# Substitutions in a nanobody against a rhodanese domain-containing protein

The target was a rhodanese domain-containing protein.

Target sequence: MPQTITKGYKALLAEAEAVVETLSVDQAQALLGRDDVVFVDLRDPRELEREGRMPEAFHCPRGMLEFWIDPESPYAKPVFQQDKRFVFFCAGGWRSALAAKAAQEMGLKPVAHMAGGFGAWKKAGAPFDAAEPRDPASKATA

Starting nanobody, numbered sequentially rather than by an antibody scheme: DVQLQASGGGSVQAGGSLRLSCVASQNIYSFSSVGWYRQVPGSQRERVALIIKDRPYYAGSVEGRFTISRDNAKNSIYLQMNNLKPEDSAVYYCRAAKRREYWGQGTQVTVSS

This is the structural model for those sequences.
Amino acid sequence: MPQTITKGYKALLAEAEAVVETLSVDQAQALLGRDDVVFVDLRDPRELEREGRMPEAFHCPRGMLEFWIDPESPYAKPVFQQDKRFVFFCAGGWRSALAAKAAQEMGLKPVAHMAGGFGAWKKAGAPFDAAEPRDPASKATA
Amino acid sequence: DVQLQASGGGSVQAGGSLRLSCVASQNIYSFSSVGWYRQVPGSQRERVALIIKDRPYYAGSVEGRFTISRDNAKNSIYLQMNNLKPEDSAVYYCRAAKRREYWGQGTQVTVSS
């Protein structure tokens, strides 16, 4: 028999939303250009290539987050060693809610996440850098 | 604190041009976001154009007609508005952001048909 899942994703999201600060797209837009704020894009690289990017957001795929935050990790990133407010987002807000809770538990404070994610950002007409067309030649130059 | 003084509004016929200016009390080089918003009475203030780290972003309704620029030597932000339409009539506010956001007092643009 496959393992029985006893705590589903809806319960995890509810727990995260209960303890993390949630911003609307409008609230997050007001923070654009602030040098005391870091937007953190948790999406997979292909999502950025396909859907575009938030201006000046730091890209940190969700799977690396804890190892990039912790200064004891060999993968630590200087961006997380700053006295700033962090605003996490993903495509729709699920990954970022869970990630904000995890980061908070590590001591990364203040941290918030943006409800509705990059999808809601684009629908609201917020500024973004459009996706570049895929070109096999451009990927060959790595 | 930073003070922003907006000017250059006025009345113009449809198809005309105006240039808005916003003078900052401090050097604007250090602001990572500068731009223009507009508001019609009874509506929310809407983005018209921003410069974020040297890249311009425009609302769809003004793209191709409006050009945002900045002149760090003059501590100024400009909005060149060409081919104006009556629906461009609004109070225009400049905005600059660094550790907090700062707003100008607004300048009225009125476009008559």

All structures and outcomes came from computational prediction, and none was measured in an assay.

## Ser32 to Thr

Once Ser32 to Thr was introduced in CDR1, the nanobody was predicted to bind about as tightly as before. Thr kept the hydrogen bond to the backbone of target Gly33 and added packing there, without evident benefit. The starting design remained the running best.

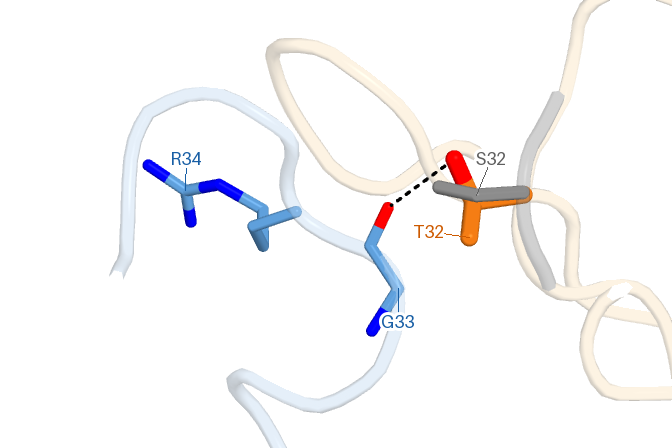
Ser32 to Thr beside target Gly33 and Arg34, with the old side chain gray, the new one orange and target residues blue. These views use one predicted model apiece and draw its polar contacts as dashes; the text goes by what most predictions agree on, which may be fewer bonds.

## Ser32 to Asp and Lys98 to Leu

The variant carrying Ser32 to Asp and Lys98 to Leu underperformed the running best in predicted binding. Asp32 touched target Gly33 but lost the hydrogen bond. In CDR3, Leu98 kept the main-chain hydrogen bond with target Asp35 and added packing. More negative charge near that acidic residue may have hurt, though neither substitution was isolated.

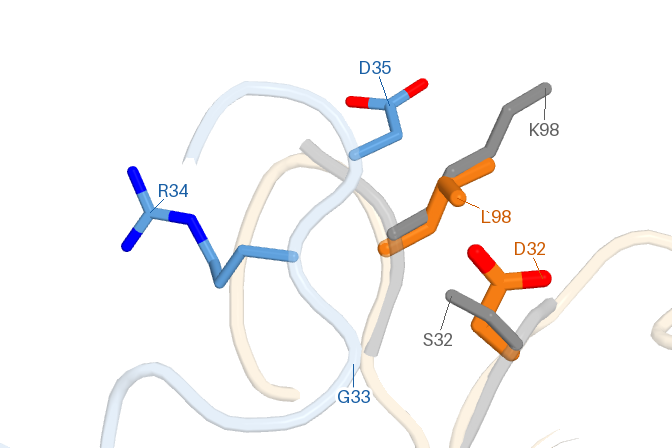
Ser32 to Asp and Lys98 to Leu, with target Gly33, Arg34 and Asp35.

## Tyr57 to Ile and Ala97 to Ile

Relative to the running best, Tyr57 to Ile with Ala97 to Ile made the modelled interaction far weaker. In CDR2, Tyr57 had rested against target Pro55, Pro127, Phe128 and Asp129, hydrogen bonding to the last, while Ala97 in CDR3 had touched target Gly33. The variant could not be placed reliably. Loss of the ring, crowding at binder position 97, or both could be responsible.

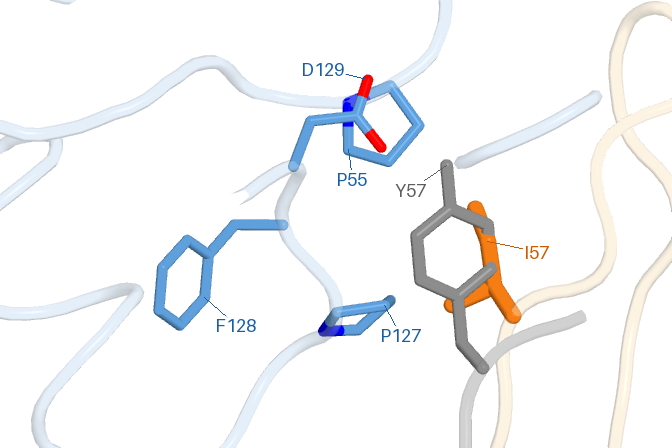
Tyr57 to Ile, with target Pro55, Pro127, Phe128 and Asp129.

## Leu50 to Ile

With Leu50 changed to Ile in CDR2, predicted binding stayed about level. Leu had only grazed target Pro127, and the similarly sized Ile made fuller contact, but it was not carried forward.

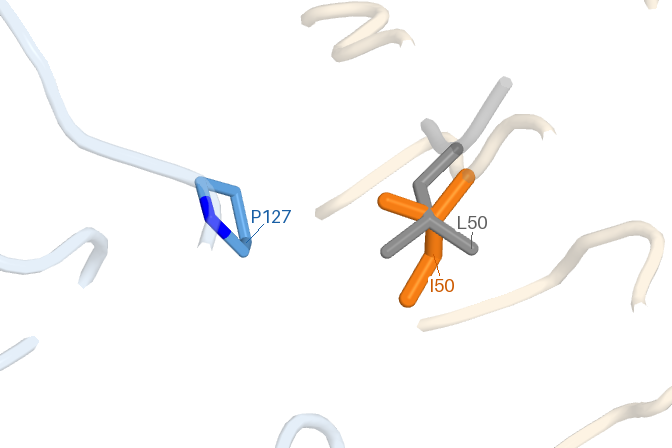
Leu50 to Ile beside target Pro127.

## Arg55 to Gly and Arg95 to Met

For Arg55 to Gly with Arg95 to Met, computed binding deteriorated sharply, and no dependable complex emerged. Arg55 in CDR2 had formed a salt bridge with target Asp129, and Arg95 in CDR3 had hydrogen bonded to the backbone of target Ala30 and Leu32. Neither replacement offers that chemistry, but their separate costs were unresolved.

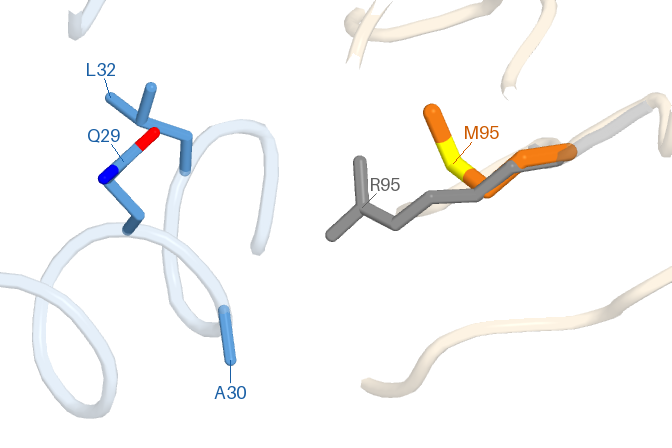
Arg95 to Met, laid onto the earlier design's pose, with target Gln29, Ala30 and Leu32.

## Ser33 to Ala

Ser33 to Ala in CDR1 was predicted to stabilize binding. Both side chains only brushed target Leu32 and Gly33, and binder Ser32 lost its hydrogen bond to target Gly33, so the contacts did not explain the gain. This variant became the running best.

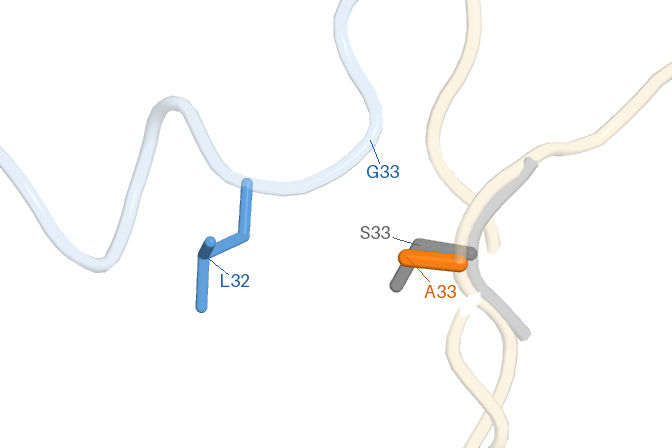
Ser33 to Ala beside target Leu32 and Gly33.

## Leu50 to Tyr

Once Leu50 to Tyr was introduced, the nanobody became a far weaker binder in the prediction, with no trustworthy placement. Leu50 had made only marginal contact with target Pro127, yet the site may have lacked room for an aromatic ring.

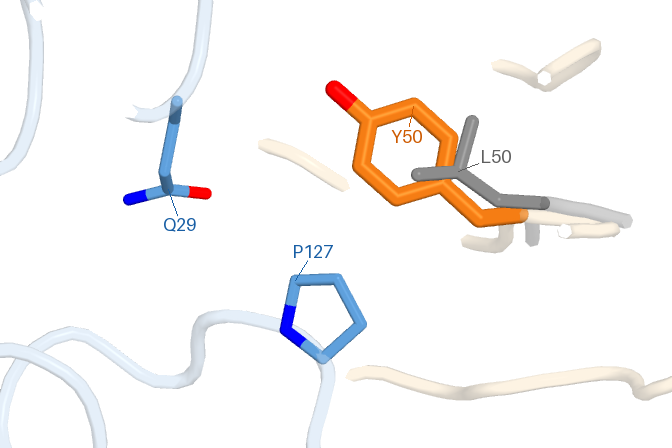
Leu50 to Tyr, with target Gln29 and Pro127.

## Ala33 to Asn

The variant carrying Ala33 to Asn fell short of the running best in predicted binding. Asn added a hydrogen bond to the backbone of target Leu32, and binder Ser32 and Ile52 gained contacts. However, Arg95 lost its bond to target Leu32 and Ala97 its packing against target Gly33, suggesting that the larger side chain disturbed CDR3.

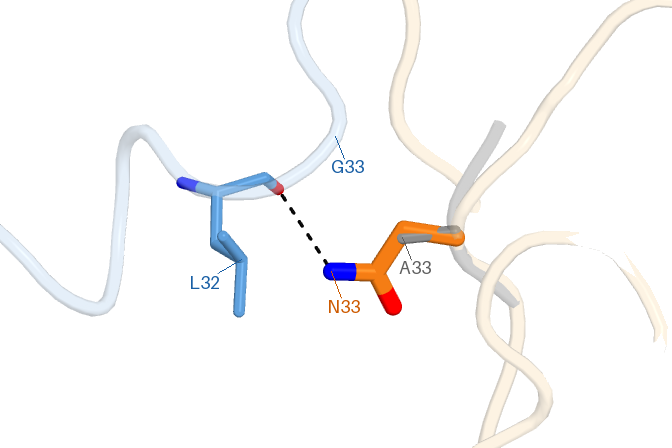
Ala33 to Asn beside target Leu32 and Gly33.

## Tyr29 to Asp and Lys98 to Arg

Relative to the running best, Tyr29 to Asp with Lys98 to Arg left the modelled interaction about as strong. Binder position 29 had no persistent target contact in either form. Arg98 kept the bond to target Asp35, as expected for one between main chains. Neither substitution was retained.

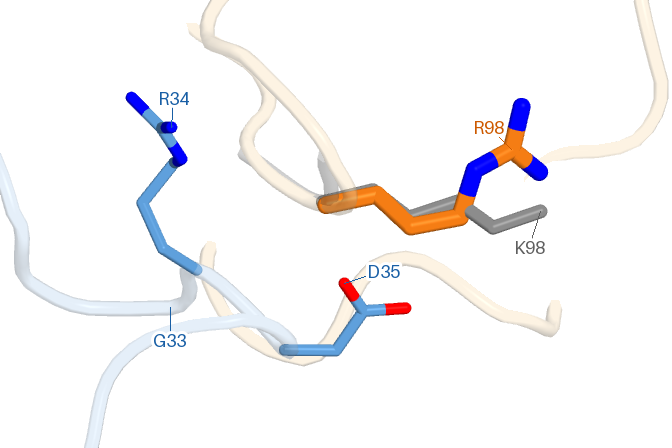
Lys98 to Arg, with target Gly33, Arg34 and Asp35.

## Leu50 to Phe

With Leu50 changed to Phe, predicted binding went down steeply. Phe made more contact with target Pro127 than Leu had, which did not account for the loss. Because Tyr also fared badly and Ile was tolerated, aromatic bulk was the likely problem.

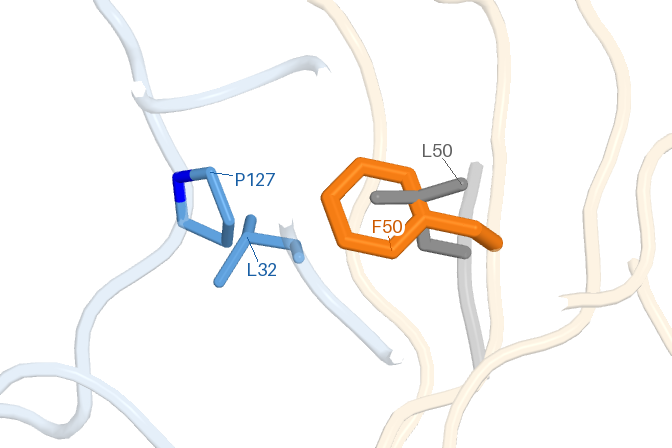
Leu50 to Phe, with target Leu32 and Pro127.

## Arg55 to Lys and Arg99 to Asn

For Arg55 to Lys with Arg99 to Asn, computed binding improved over the running best. Lys55 preserved the salt bridge with target Asp129, and Asn99 in CDR3 preserved the backbone hydrogen bond to target Arg34. Binder Ser32 traded packing for a hydrogen bond at target Gly33. These similar contacts left the source of the gain unclear, and both substitutions were carried forward.

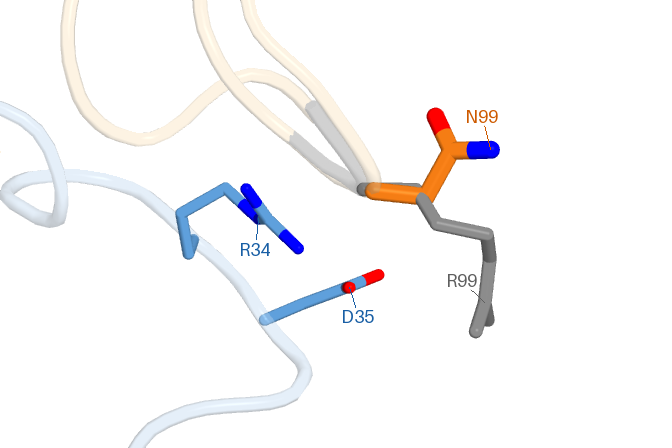
Arg99 to Asn beside target Arg34 and Asp35.

## Glu101 to Asp

Glu101 to Asp in CDR3 was computed to be stabilizing for binding. Glu had scarcely reached target Ala30, whereas Asp formed a salt bridge with target Arg34, probably because the shorter side chain placed its charge better. Ala33 gained packing against target Gly33, and Asn99 a backbone hydrogen bond to target Asp35, while binder Ile52, Tyr57 and Ala97 lost some packing. This variant became the running best.

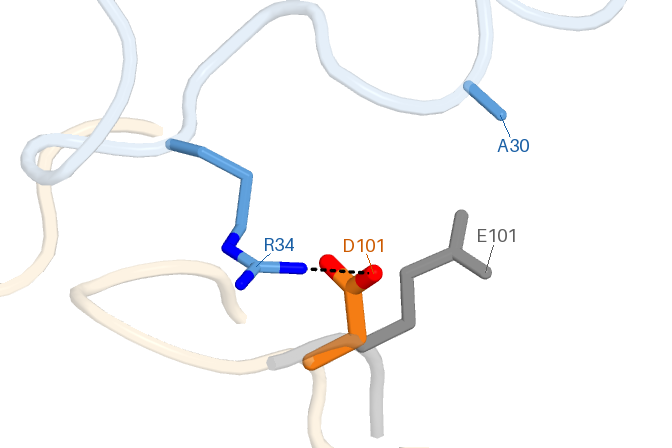
Glu101 to Asp, with target Ala30 and Arg34.

## Ala33 to Asp

Once Ala33 to Asp was introduced, the nanobody was predicted to bind far more weakly. Asp added packing against target Leu32 and a hydrogen bond to the backbone of target Gly33, but lay near the like charge of target Glu56. Binder Asp101 also lost its salt bridge. These costs plausibly outweighed the new contacts.

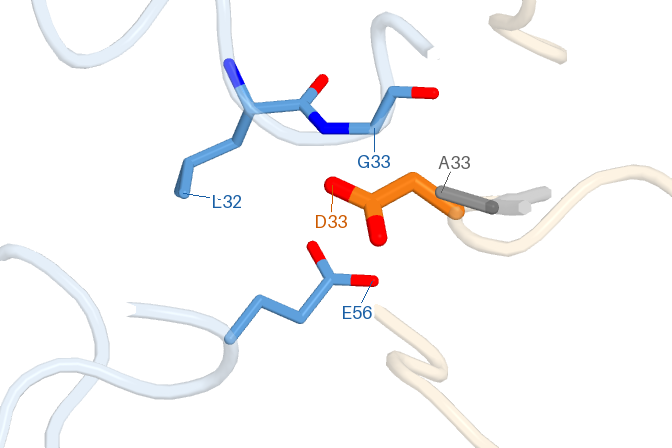
Ala33 to Asp, with target Leu32, Gly33 and Glu56.

## Asn99 to Tyr and Arg100 to Tyr

The variant carrying Asn99 to Tyr and Arg100 to Tyr greatly underperformed the running best in predicted binding, and its position on the target was uncertain. Asn99 had made backbone hydrogen bonds to target Arg34 and Asp35, while Arg100 had only skimmed target Arg34. Adjacent rings may have distorted CDR3, though neither could be blamed individually.

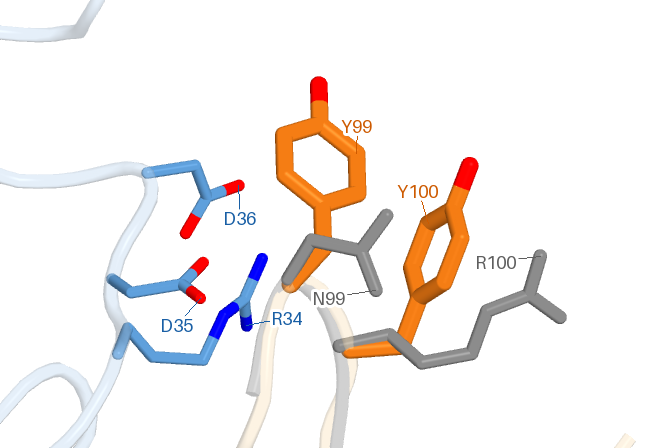
Asn99 to Tyr and Arg100 to Tyr, laid onto the earlier design's pose, with target Arg34, Asp35 and Asp36.

## Tyr57 to Glu

Relative to the running best, Tyr57 to Glu made the modelled interaction far weaker and gave no reliable complex. The loss probably reflected removing the ring from target Pro55 and Pro127 and offering target Asp129 a like charge instead of a hydrogen bond.

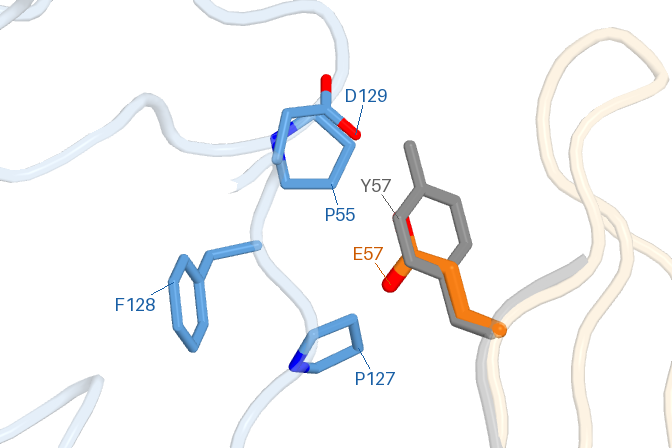
Tyr57 to Glu, laid onto the earlier design's pose, with target Pro55, Pro127, Phe128 and Asp129.

## Ser32 to Ile and Lys53 to Arg

With Ser32 changed to Ile and Lys53 to Arg, predicted binding hardly moved. Ile32 packed against target Gly33 and Asp35, which Ser had only brushed, and Arg53 in CDR2 added a salt bridge with target Glu56. Packing lost between Ala33 and target Gly33, and between Ile52 and target Leu32, may have offset these gains. The pair was not kept.

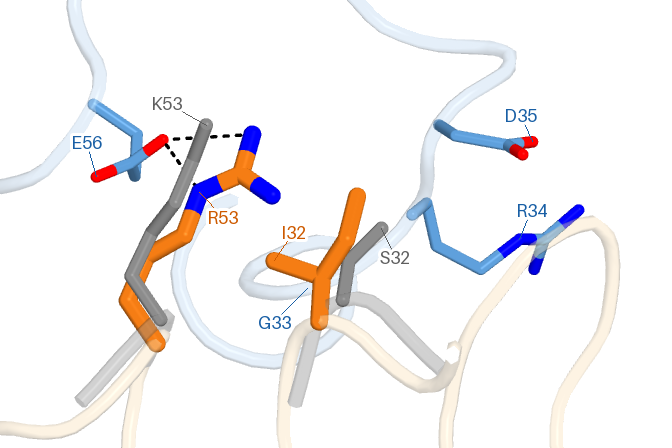
Ser32 to Ile and Lys53 to Arg, with target Gly33, Arg34, Asp35 and Glu56.

## Arg100 to Val

For Arg100 to Val, computed binding held about steady. Both residues made only glancing contact with target Arg34, suggesting that this side chain contributed little. The running best was unchanged.

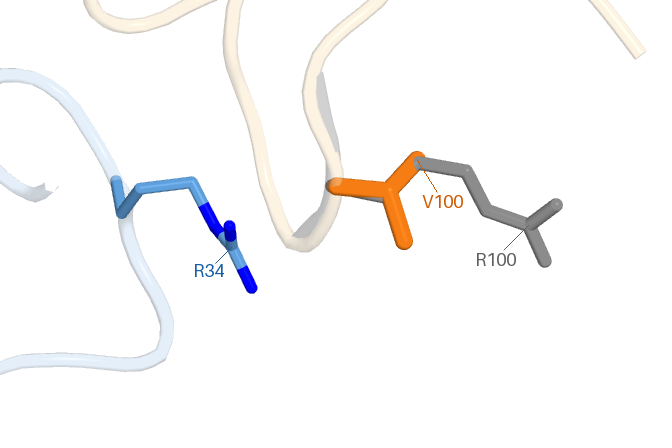
Arg100 to Val beside target Arg34.

## Ala97 to Glu

Ala97 to Glu was predicted to be strongly destabilizing for binding, with no well-defined binding mode. Ala had sat just within reach of target Gly33. A larger, charged side chain may not have fitted there, consistent with the earlier paired variant containing Ile97.

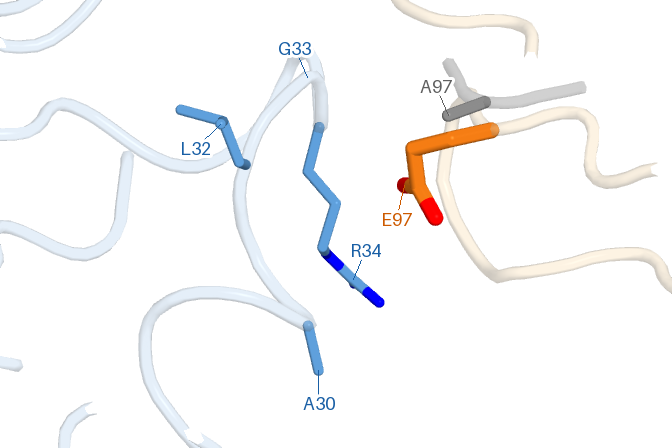
Ala97 to Glu, with target Ala30, Leu32, Gly33 and Arg34.

## Final design

The best design combined Ser33 to Ala, Arg55 to Lys, Arg99 to Asn and Glu101 to Asp. It was predicted to bind far better than the starting nanobody, with a confidently modelled interface.

Final sequence: DVQLQASGGGSVQAGGSLRLSCVASQNIYSFSAVGWYRQVPGSQRERVALIIKDKPYYAGSVEGRFTISRDNAKNSIYLQMNNLKPEDSAVYYCRAAKNRDYWGQGTQVTVSS

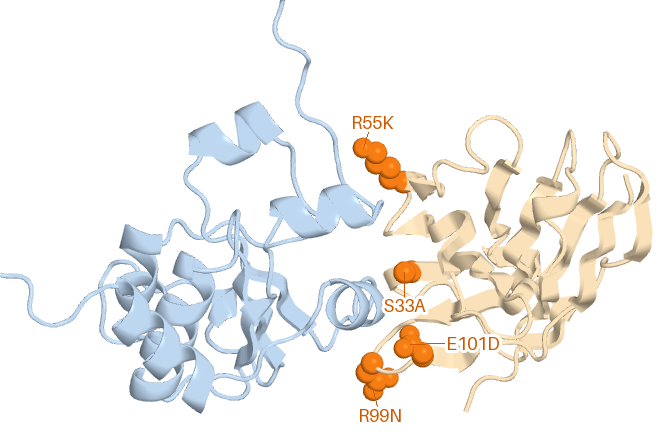
The final complex, with the target pale blue, the binder pale orange and side chains that differ from the start as orange spheres.

## What the target favored

The predictions favored small, mostly conservative adjustments against a site made largely of loops. In CDR2, they favored Tyr57 against target Pro55, Pro127 and Asp129, with a positive side chain at binder position 55 pairing with that aspartate. Aliphatic Leu50 and Ile52 met target Leu32, and Lys53 lay against target Glu56. Framework Arg47, never varied, contacted target Gly125 and Pro127.

Along target residues 30 to 35, the predictions favored a small Ala33, Arg95 bonding to the target backbone, main-chain hydrogen bonds from binder positions 98 and 99, and Asp101 pairing with target Arg34. Binder positions 29, 32, 53 and 100 tolerated some change without predicted gain.

On the binder, the predictions disfavored aromatic rings at position 50, Asn or Asp at 33, and Glu at 57 or 97. Added packing or polar contacts did not by themselves ensure better predicted binding, particularly when neighboring contacts were lost.